# Editing a minibinder against a HicB-like antitoxin

The surface covered by this binder combined an acidic helical face studded with aromatic side chains, a neighbouring patch of strands, and several loops. It belonged to a HicB-like antitoxin domain-containing protein from Gammaproteobacteria, and the sequence used may represent just one domain. All structures and binding effects described here were computed, not measured.

Target sequence: MLYPVAIETGDAEYAYSVVFPDLPGCFSAGDTLEEALANAREAVEFYLEDLAEHEQVPPSAGSLSDWQKDEAYQGWAWAVIDIDLEPYLGGAVKKNVTLPKLLLKKIDNLVKQHPAYKDRSHFLQTAAFREIAQVKQQHPKTKDE

Starting binder, 63 residues: KKLRPLEESGFSEGNLEYHFKTLEKILKRRGADSNNYKYSLEFMENFYGEEFKKEFEEFLKKQ

The two are predicted to dock like this:
């Protein structure tokens, strides 16, 4: 997952500050940009570990271009941090599912055409993660149990 | 160095227990003299108030 990071640049008096717009309460700082970003990677890892301990699914990342338009971050620098979410979703298990034949054919064709999808399982995992996040966004009262 | 005011920077409020656990992890991994610990503690004090460090020390005793 590519999480946008907003960076308030430092100077002789102030540290670099980093926040994740998609991860409320996740922040870091450093005396240099490199230190602040290294600390940011550790901060998101701790954030996702805590979500996993509470059986909560990681938030999906918003668009970097959309966040850059947010007035709260006017004049800030931007980066992305790539985090492998699989460790925070638990181990993979094999389960038998029944899907309509045509839907499955369409999925297999998309997997062949788009290198972003490794296989059918990866497509289904990506789709499920996105649907879970969308349901919670549309219904904020949905509990992550 | 100092931290800029973080509420004006668009930070969101987090769970206090989460912040205690995170600060404990930073302390154990990086030590009390690390910039990561010092800045993280300063942010928490700025957001939660000057009693935060005392409450964090009580949290550590219960672990």
């Amino acid at each position: 997952m590519l999480y946008p990071v907003a960076i308030e640049t430092g100077d002789a008096e102030y540290a670099y500050s980093v926040v994740f717009p998609d991860l409320p309460g996740c922040f870091s700082a450093g005396d240099t940009l490199e230190e602040a970003l290294a600390n940011a990677r550790e901060a998101v890892e701790f954030y996702l570990e805590d979500l996993a301990e509470h059986e909560q699914v990681p938030p999906s990342a918003g668009s970097l271009s959309d966040w850059q338009k947010d007035e709260a971050y006017q004049g800030w620098a931007w980066a992305v941090i790539d985090i492998d979410l699989e460790p925070y979703l638990g181990g993979a298990v094999k389960k038998n599912v029944t899907l309509p034949k045509l839907l499955l054919k369409k999925i297999d064709n998309l997997v062949k055409q788009h290198p972003a999808y490794k296989d059918r399982s990866h497509f289904l995992q990506t789709a499920a993660f996105r649907e879970i996040a969308q349901v919670k966004q549309q219904h904020p009262k949905t509990k992550d149990e | 160095k100092k931290l800029r005011p973080l509420e004006e920077s668009g930070f969101s409020e987090g769970n206090l227990e989460y912040h205690f656990k995170t600060l404990e992890k930073i302390l154990k991994r990086r030590g009390a003299d690390s910039n990561n610990y010092k800045y993280s503690l300063e942010f928490m004090e700025n957001f939660y108030g000057e009693e935060f460090k005392k409450e964090f020390e009580e949290f550590l005793k219960k672990q």

Each mutant was made from the best design so far, called the parent sequence, and compared with it. All edits were to the binder, which met the target through an N-terminal loop and two helices.

## 1. Met44Val

Met44, in the binder's second helix, rested against target Phe27. Met44Val likely left complex formation unaffected and was not kept. The shorter valine made no lasting target contact, while binder Leu6 now met Phe27, which may have compensated.

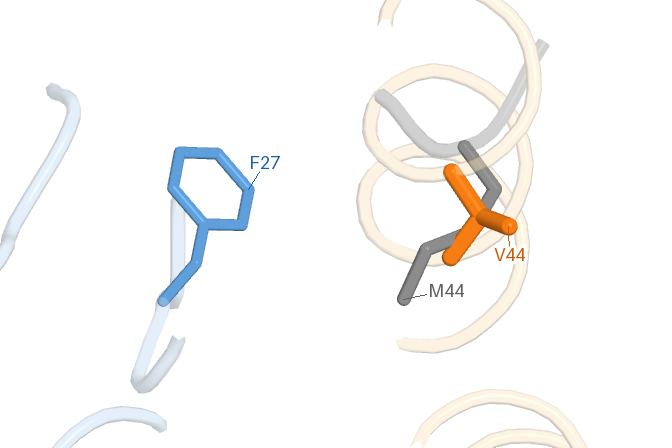
Met44Val beside target Phe27, with the old side chain gray, the new one orange and target residues blue. Here and below, any dashes link polar atoms that lie close in one sampled model; a bond that most other predictions lack is treated as absent in the text.

## 2. Lys25Trp/Ser40Tyr

Lys25, in the first helix, lay against target Phe46 and formed a salt bridge with Glu49. Ser40, in the second, only grazed target Phe27. Predicted target engagement fell, and the pair was dropped. Trp25 met target Glu42 and Phe46, and Tyr40 reached Phe27, but the salt bridge and binder Ile26's contact with Phe46 disappeared. The added aromatic surface apparently did not repay those losses.

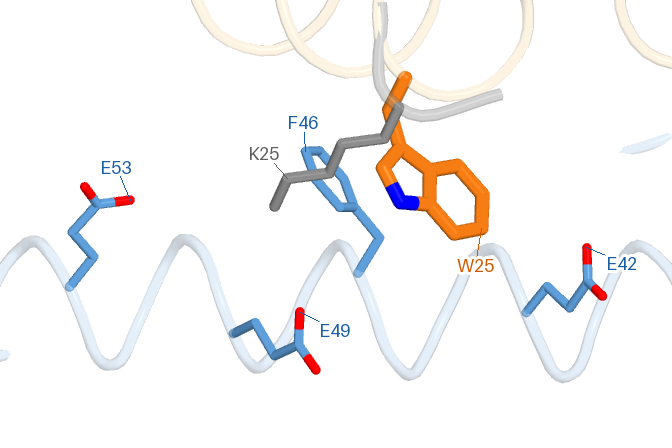
Lys25Trp with target Glu42, Phe46, Glu49 and Glu53.

## 3. Arg4His/Ser9Arg

In the binder's loop, Arg4 touched target Glu8 and Tyr14 and paired with Asp11, while Ser9 touched target Trp76. Affinity was predicted to stay about the same, so the parent sequence stood. His4 still met Glu8 and Tyr14, and Arg9 still met Trp76. A new hydrogen bond from His4 to the backbone of target Thr9 may have offset the missing salt bridge.

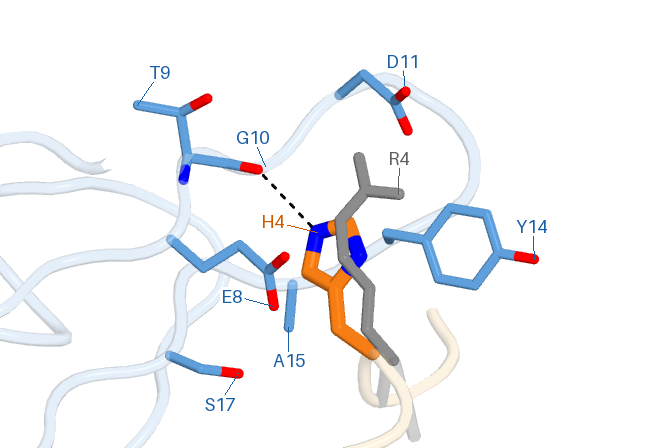
Arg4His with target Glu8, Thr9, Asp11 and Tyr14.

## 4. Lys1Trp/Arg30Ile

Lys1 lay along target Glu13, Tyr14 and Ala15 and hydrogen-bonded to the backbones of Asp11 and Asp31. Arg30, in the first helix, paired with target Glu42. The predicted verdict was a severely impaired binder, and it was discarded. The complex could not be modelled reliably, so no new contacts could be read. Removing positive side chains from two acidic sites was a plausible cause, though neither edit was tested alone.

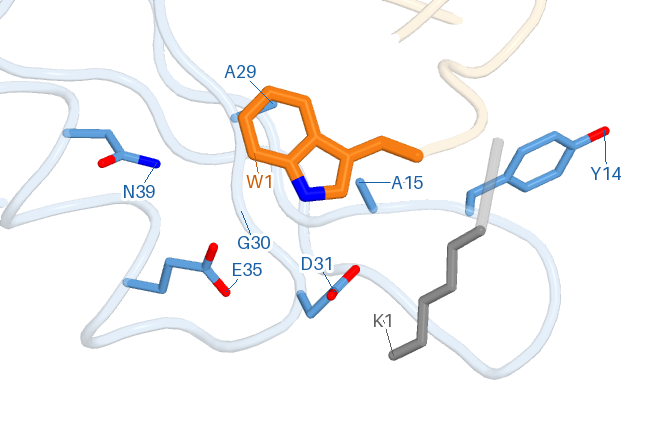
Lys1Trp with target Tyr14, Ala15, Asp31 and Glu35.

## 5. Leu6Met/Arg29His

Loop residue Leu6 had no consistent target contact. Arg29, in the first helix, lay against target Phe46 and formed a salt bridge with Glu42. The predicted effect was weaker binding, and both edits were dropped. Met6 also found no steady partner, while His29 kept Phe46 but lost the bridge. Histidine is shorter than arginine and usually uncharged, so it may have suited this acidic face less well.

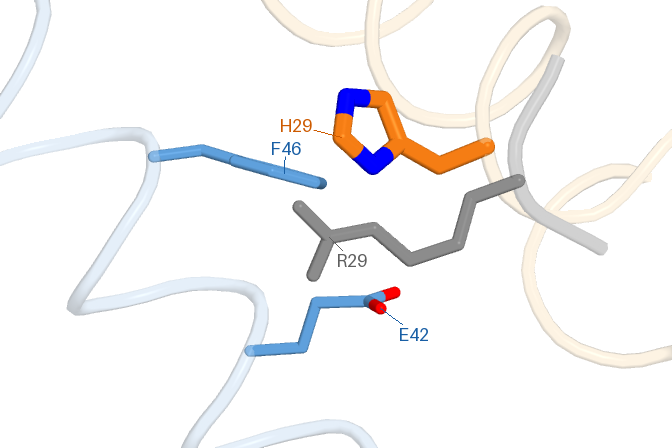
Arg29His with target Glu42 and Phe46.

## 6. Tyr18Val/Met44Ile

Tyr18, in the first helix, leaned on target Tyr47 and Asp50, and Met44 touched target Phe27. Together the edits likely disfavored complex formation and were rejected. Val18 reached only Tyr47, Ile44 lost Phe27, and binder Asn35 lost its hydrogen bond to target Glu35, although binder Lys21 gained salt bridges. Since valine had been tolerated at position 44, suspicion fell on the missing tyrosine ring, without proving it responsible.

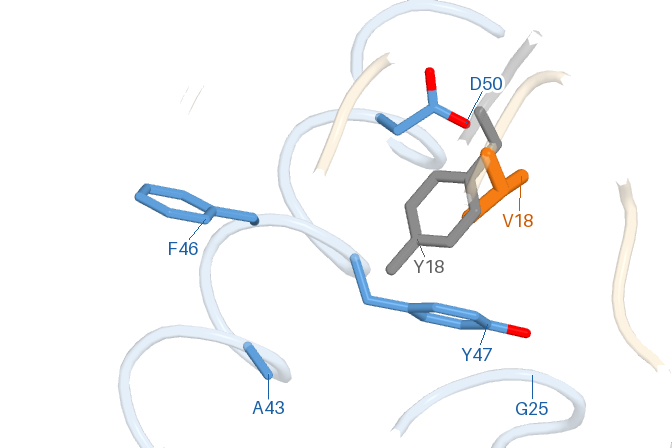
Tyr18Val with target Phe46, Tyr47 and Asp50.

## 7. Thr22Ala

Thr22, in the first helix, touched target Phe46. With alanine, modelled target engagement was comparable, and the parent sequence was retained. Ala22 had no steady contact, while binder Lys21 picked up a salt bridge with target Asp50. The threonine contact therefore seemed dispensable, or easily compensated.

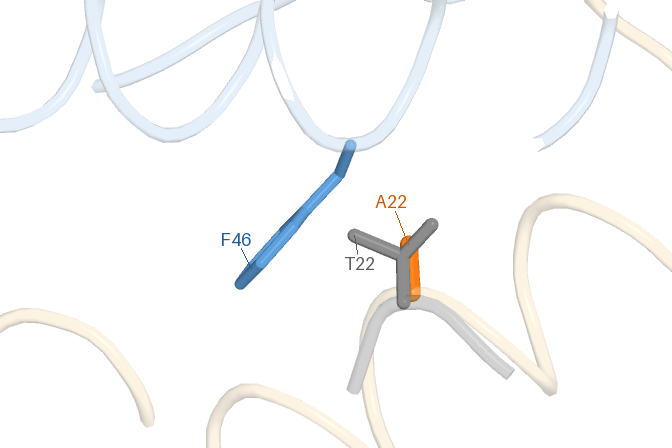
Thr22Ala beside target Phe46.

## 8. Thr22Leu

Here the same threonine, lying against target Phe46, became leucine. This brought a predicted loss of affinity, and the edit was not kept. Leu22 still touched Phe46, so the contacts did not explain the decline. Taken with the alanine result, it suggested a tight space that accepted a smaller side chain more readily than a larger one.

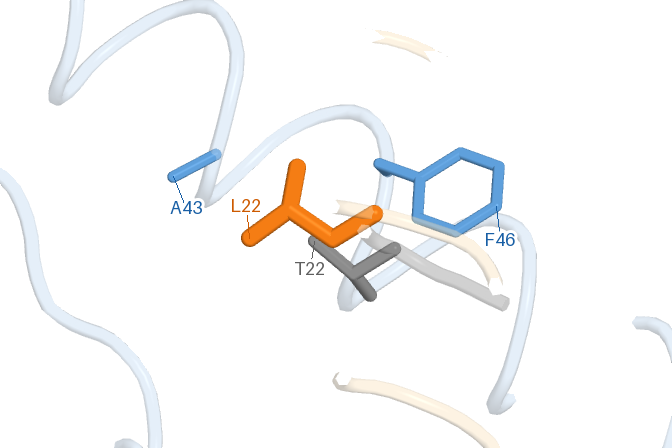
Thr22Leu with target Ala43 and Phe46.

## 9. Phe11Pro/Asn35Arg

Loop residue Phe11 covered target Val19 and Phe27. Binder Asn35, in the second helix, hydrogen-bonded to target Asp31 and Glu35. This mutant was predicted to be an impaired binder and was set aside. Arg35 formed salt bridges with both acids, but Pro11 had no lasting target contact. Uncovering the hydrophobic strand patch may have cost more than the charge pairing returned.

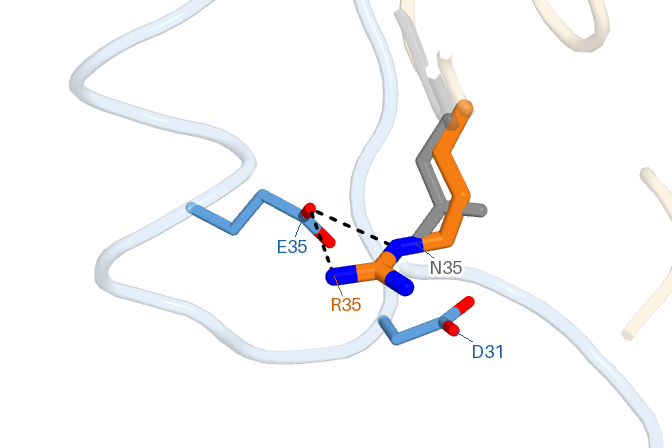
Asn35Arg with target Asp31 and Glu35.

## 10. Lys1Leu/Lys21Leu

Lys1 hydrogen-bonded to the backbones of target Asp11 and Asp31, while Lys21, in the first helix, only brushed target Asp50 and His54. Binding was expected to weaken, so neither edit survived. Leu1 stayed against the target loop without those hydrogen bonds, and Leu21 lay against Asp50. Binder Tyr18 also shifted from target Tyr47 to Leu51 and His54. Nonpolar side chains were probably poor partners for these acidic surroundings.

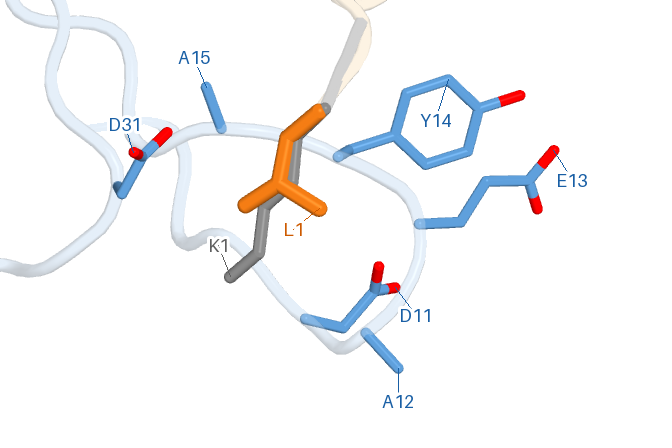
Lys1Leu with target Asp11, Glu13, Tyr14, Ala15 and Asp31.

## 11. Glu7Lys/Ser9Asn

In the binder's loop, Glu7 had no regular target partner and Ser9 touched target Trp76. The pair likely made little difference to complex formation and was not adopted. Lys7 remained without a partner, and Asn9 kept Trp76. Serine, arginine and asparagine had now all made that contact, suggesting that position 9 was permissive.

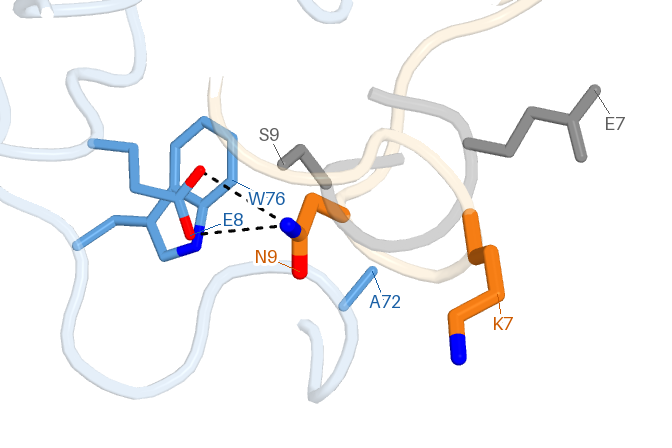
Glu7Lys/Ser9Asn with target Glu8, Ala72 and Trp76.

## 12. Leu3Val/Tyr18His

Loop residue Leu3 skimmed target Tyr14, Ala15, Ser17 and Ala29, while Tyr18 rested on target Tyr47 and Asp50. Computed target engagement was reduced, and the parent sequence stood. Val3 reached target Phe27, and His18 kept both partners, adding a hydrogen bond to Asp50. However, binder Thr22 lost target Phe46 and binder Arg29 lost its bridge to target Glu42. The first helix may have settled less favorably, despite new contacts from its lysines.

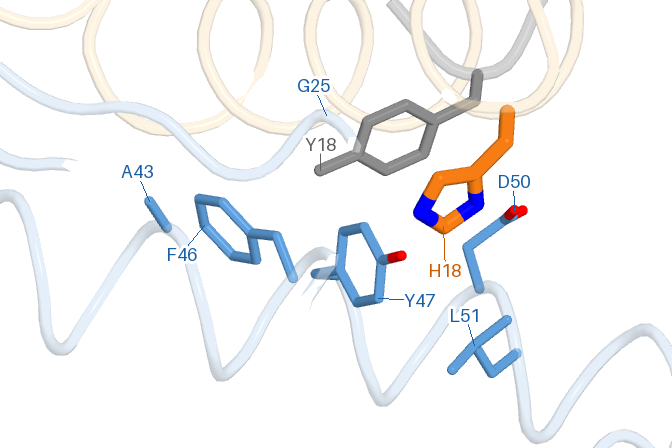
Tyr18His with target Phe46, Tyr47, Asp50 and Leu51.

## 13. Arg4Val/Tyr18Asn

Arg4 touched target Glu8 and Tyr14 and paired with Asp11, while Tyr18 met target Tyr47 and Asp50. The prediction flagged a large affinity loss, and the mutant was discarded. Val4 retained only Glu8, and Asn18 left Tyr47 and scarcely reached the target helix. Shortening both side chains probably loosened two separate anchors, with their individual shares unknown.

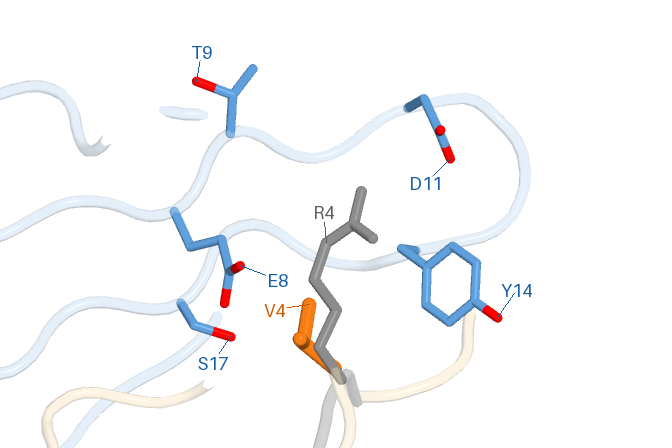
Arg4Val with target Glu8, Asp11 and Tyr14.

## 14. Gly10Val/Asn15Leu

Loop residue Gly10 grazed target Tyr73, and Asn15, in the first helix, had no steady target contact. The predicted verdict was an improved binder, which became the parent sequence. Val10 settled against Tyr73, and Leu15 lightly touched target Pro24 and Gly25. Binder Leu6 also reached target Phe27, His19 hydrogen-bonded to the target Gly25 backbone, and binder Lys21 paired with target Asp50. Added nonpolar surface may have seated the binder better, although neither edit could be credited alone.

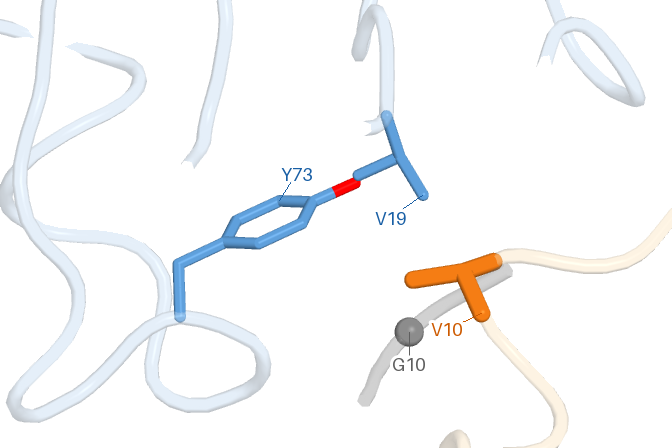
Gly10Val with target Val19 and Tyr73.

## 15. Lys1His/Val10Asn

Lys1 hydrogen-bonded to the backbones of target Asp11 and Asp31, and Val10 touched target Tyr73. Binding was predicted to become neither stronger nor weaker, so the parent sequence was kept. His1 still hydrogen-bonded to both aspartates, while Asn10 lost steady contact. Hydrogen bonding may thus have mattered more than a full charge at position 1, and the Tyr73 contact appeared nonessential.

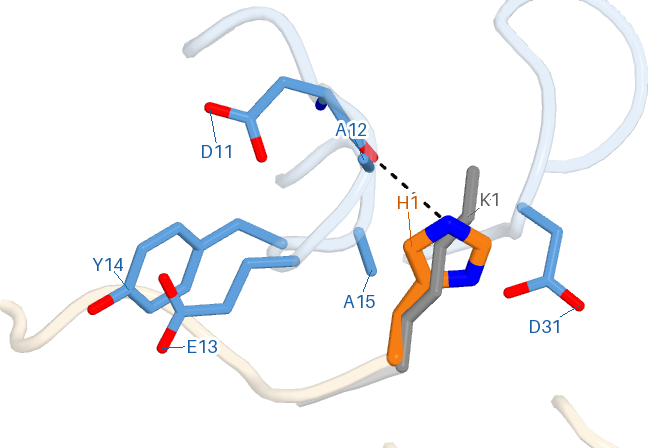
Lys1His with target Asp11, Glu13, Tyr14, Ala15 and Asp31.

## 16. Phe43His

Phe43, in the binder's second helix, lay against target Phe27. Phe43His likely favored complex formation and was carried forward. Histidine preserved the ring contact and added a hydrogen bond to target Ser17, which phenylalanine's side chain cannot make. The binder's loop contacts also shifted, with Leu6 gaining target Val19 and Val10 leaving target Tyr73. A polar ring probably suited this boundary between an aromatic side chain and a hydroxyl.

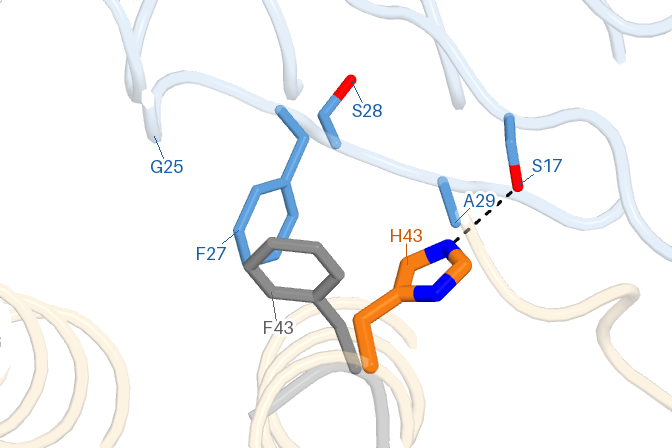
Phe43His with target Ser17, Phe27 and Ala29.

## 17. Glu7Pro/Lys21Arg

Glu7 now brushed target Ala72, and Lys21 made only glancing contact with target Asp50, Glu53 and His54. Predicted target engagement improved, and this mutant became the parent sequence. Pro7 nestled against target Ala72, Tyr73 and Trp76, while Arg21 formed a salt bridge with Asp50. Binder Val10 reached target Phe27, though hydrogen bonds to the target Gly25 backbone were lost. A compact, rigid ring in the loop and firmer charge pairing on the helix could each have helped.

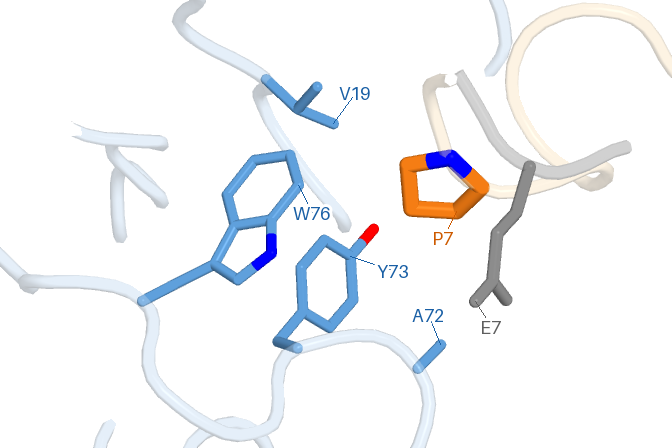
Glu7Pro with target Val19, Ala72, Tyr73 and Trp76.

## 18. Lys1Val/Pro7Phe

Lys1 still hydrogen-bonded to the backbones of target Asp11 and Asp31, and Pro7 met target Ala72, Tyr73 and Trp76. The prediction pointed to lower affinity, and the pair was rejected. Phe7 kept proline's partners, but Val1 lost the hydrogen bonds, and binder Leu15 left target Pro24. The missing polar contacts fitted the earlier position 1 results, although removing proline might also have loosened the loop.

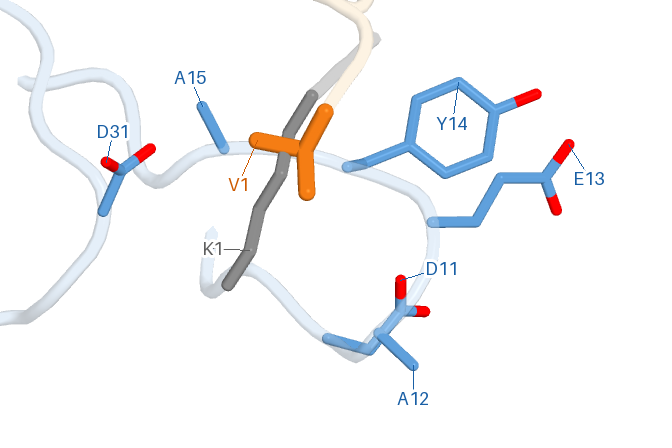
Lys1Val with target Asp11, Glu13, Tyr14, Ala15 and Asp31.

## What the predictions favored

The best design was mutant 17, carrying Glu7Pro/Gly10Val/Asn15Leu/Lys21Arg/Phe43His. It was predicted to bind far better than the starting design, with a confidently modelled interface.

Final sequence: KKLRPLPESVFSEGLLEYHFRTLEKILKRRGADSNNYKYSLEHMENFYGEEFKKEFEEFLKKQ

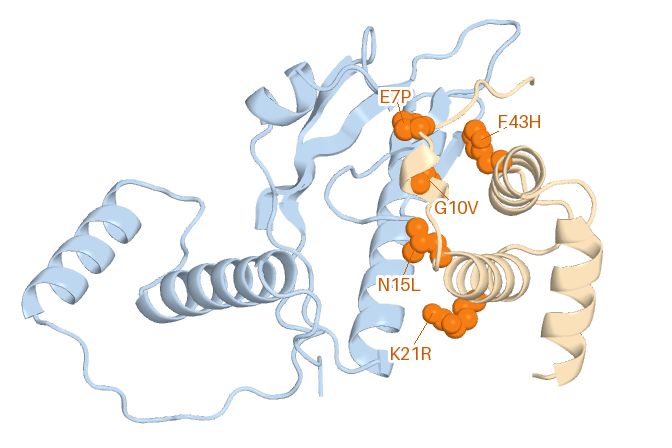
The final complex, with the target pale blue, the binder pale orange and side chains that differ from the start as orange spheres.

Along the target's acidic helix, the predictions favored long, positive side chains. Binder Arg21, Lys25, Arg29 and Arg30 together paired with target Glu42, Glu45, Glu49, Glu53 and Asp50. Binder Tyr18 supplied a broad ring against target Tyr47, while position 22, beside target Phe46, did best when small.

At the acidic loops, they favored hydrogen-bond donors at binder positions 1 and 4, with lysine and arginine retained and histidine tolerated. Binder Lys2 bonded backbone to backbone with the target, and binder Asn35, Asn36 and Tyr39 added polar contacts nearby.

Over the strands, the favored design covered target Val19 and Phe27 with nonpolar Leu6, Val10 and Phe11, and placed Pro7 against target Tyr73 and Trp76. Binder His43, which touched Phe27 while hydrogen-bonding to target Ser17, was the only edit predicted to help on its own.

Most other lessons came from paired edits and were less certain. The predictions argued against nonpolar replacements for residues facing acidic groups, smaller side chains at position 18, loss of the ring at position 11, and extra bulk at position 22.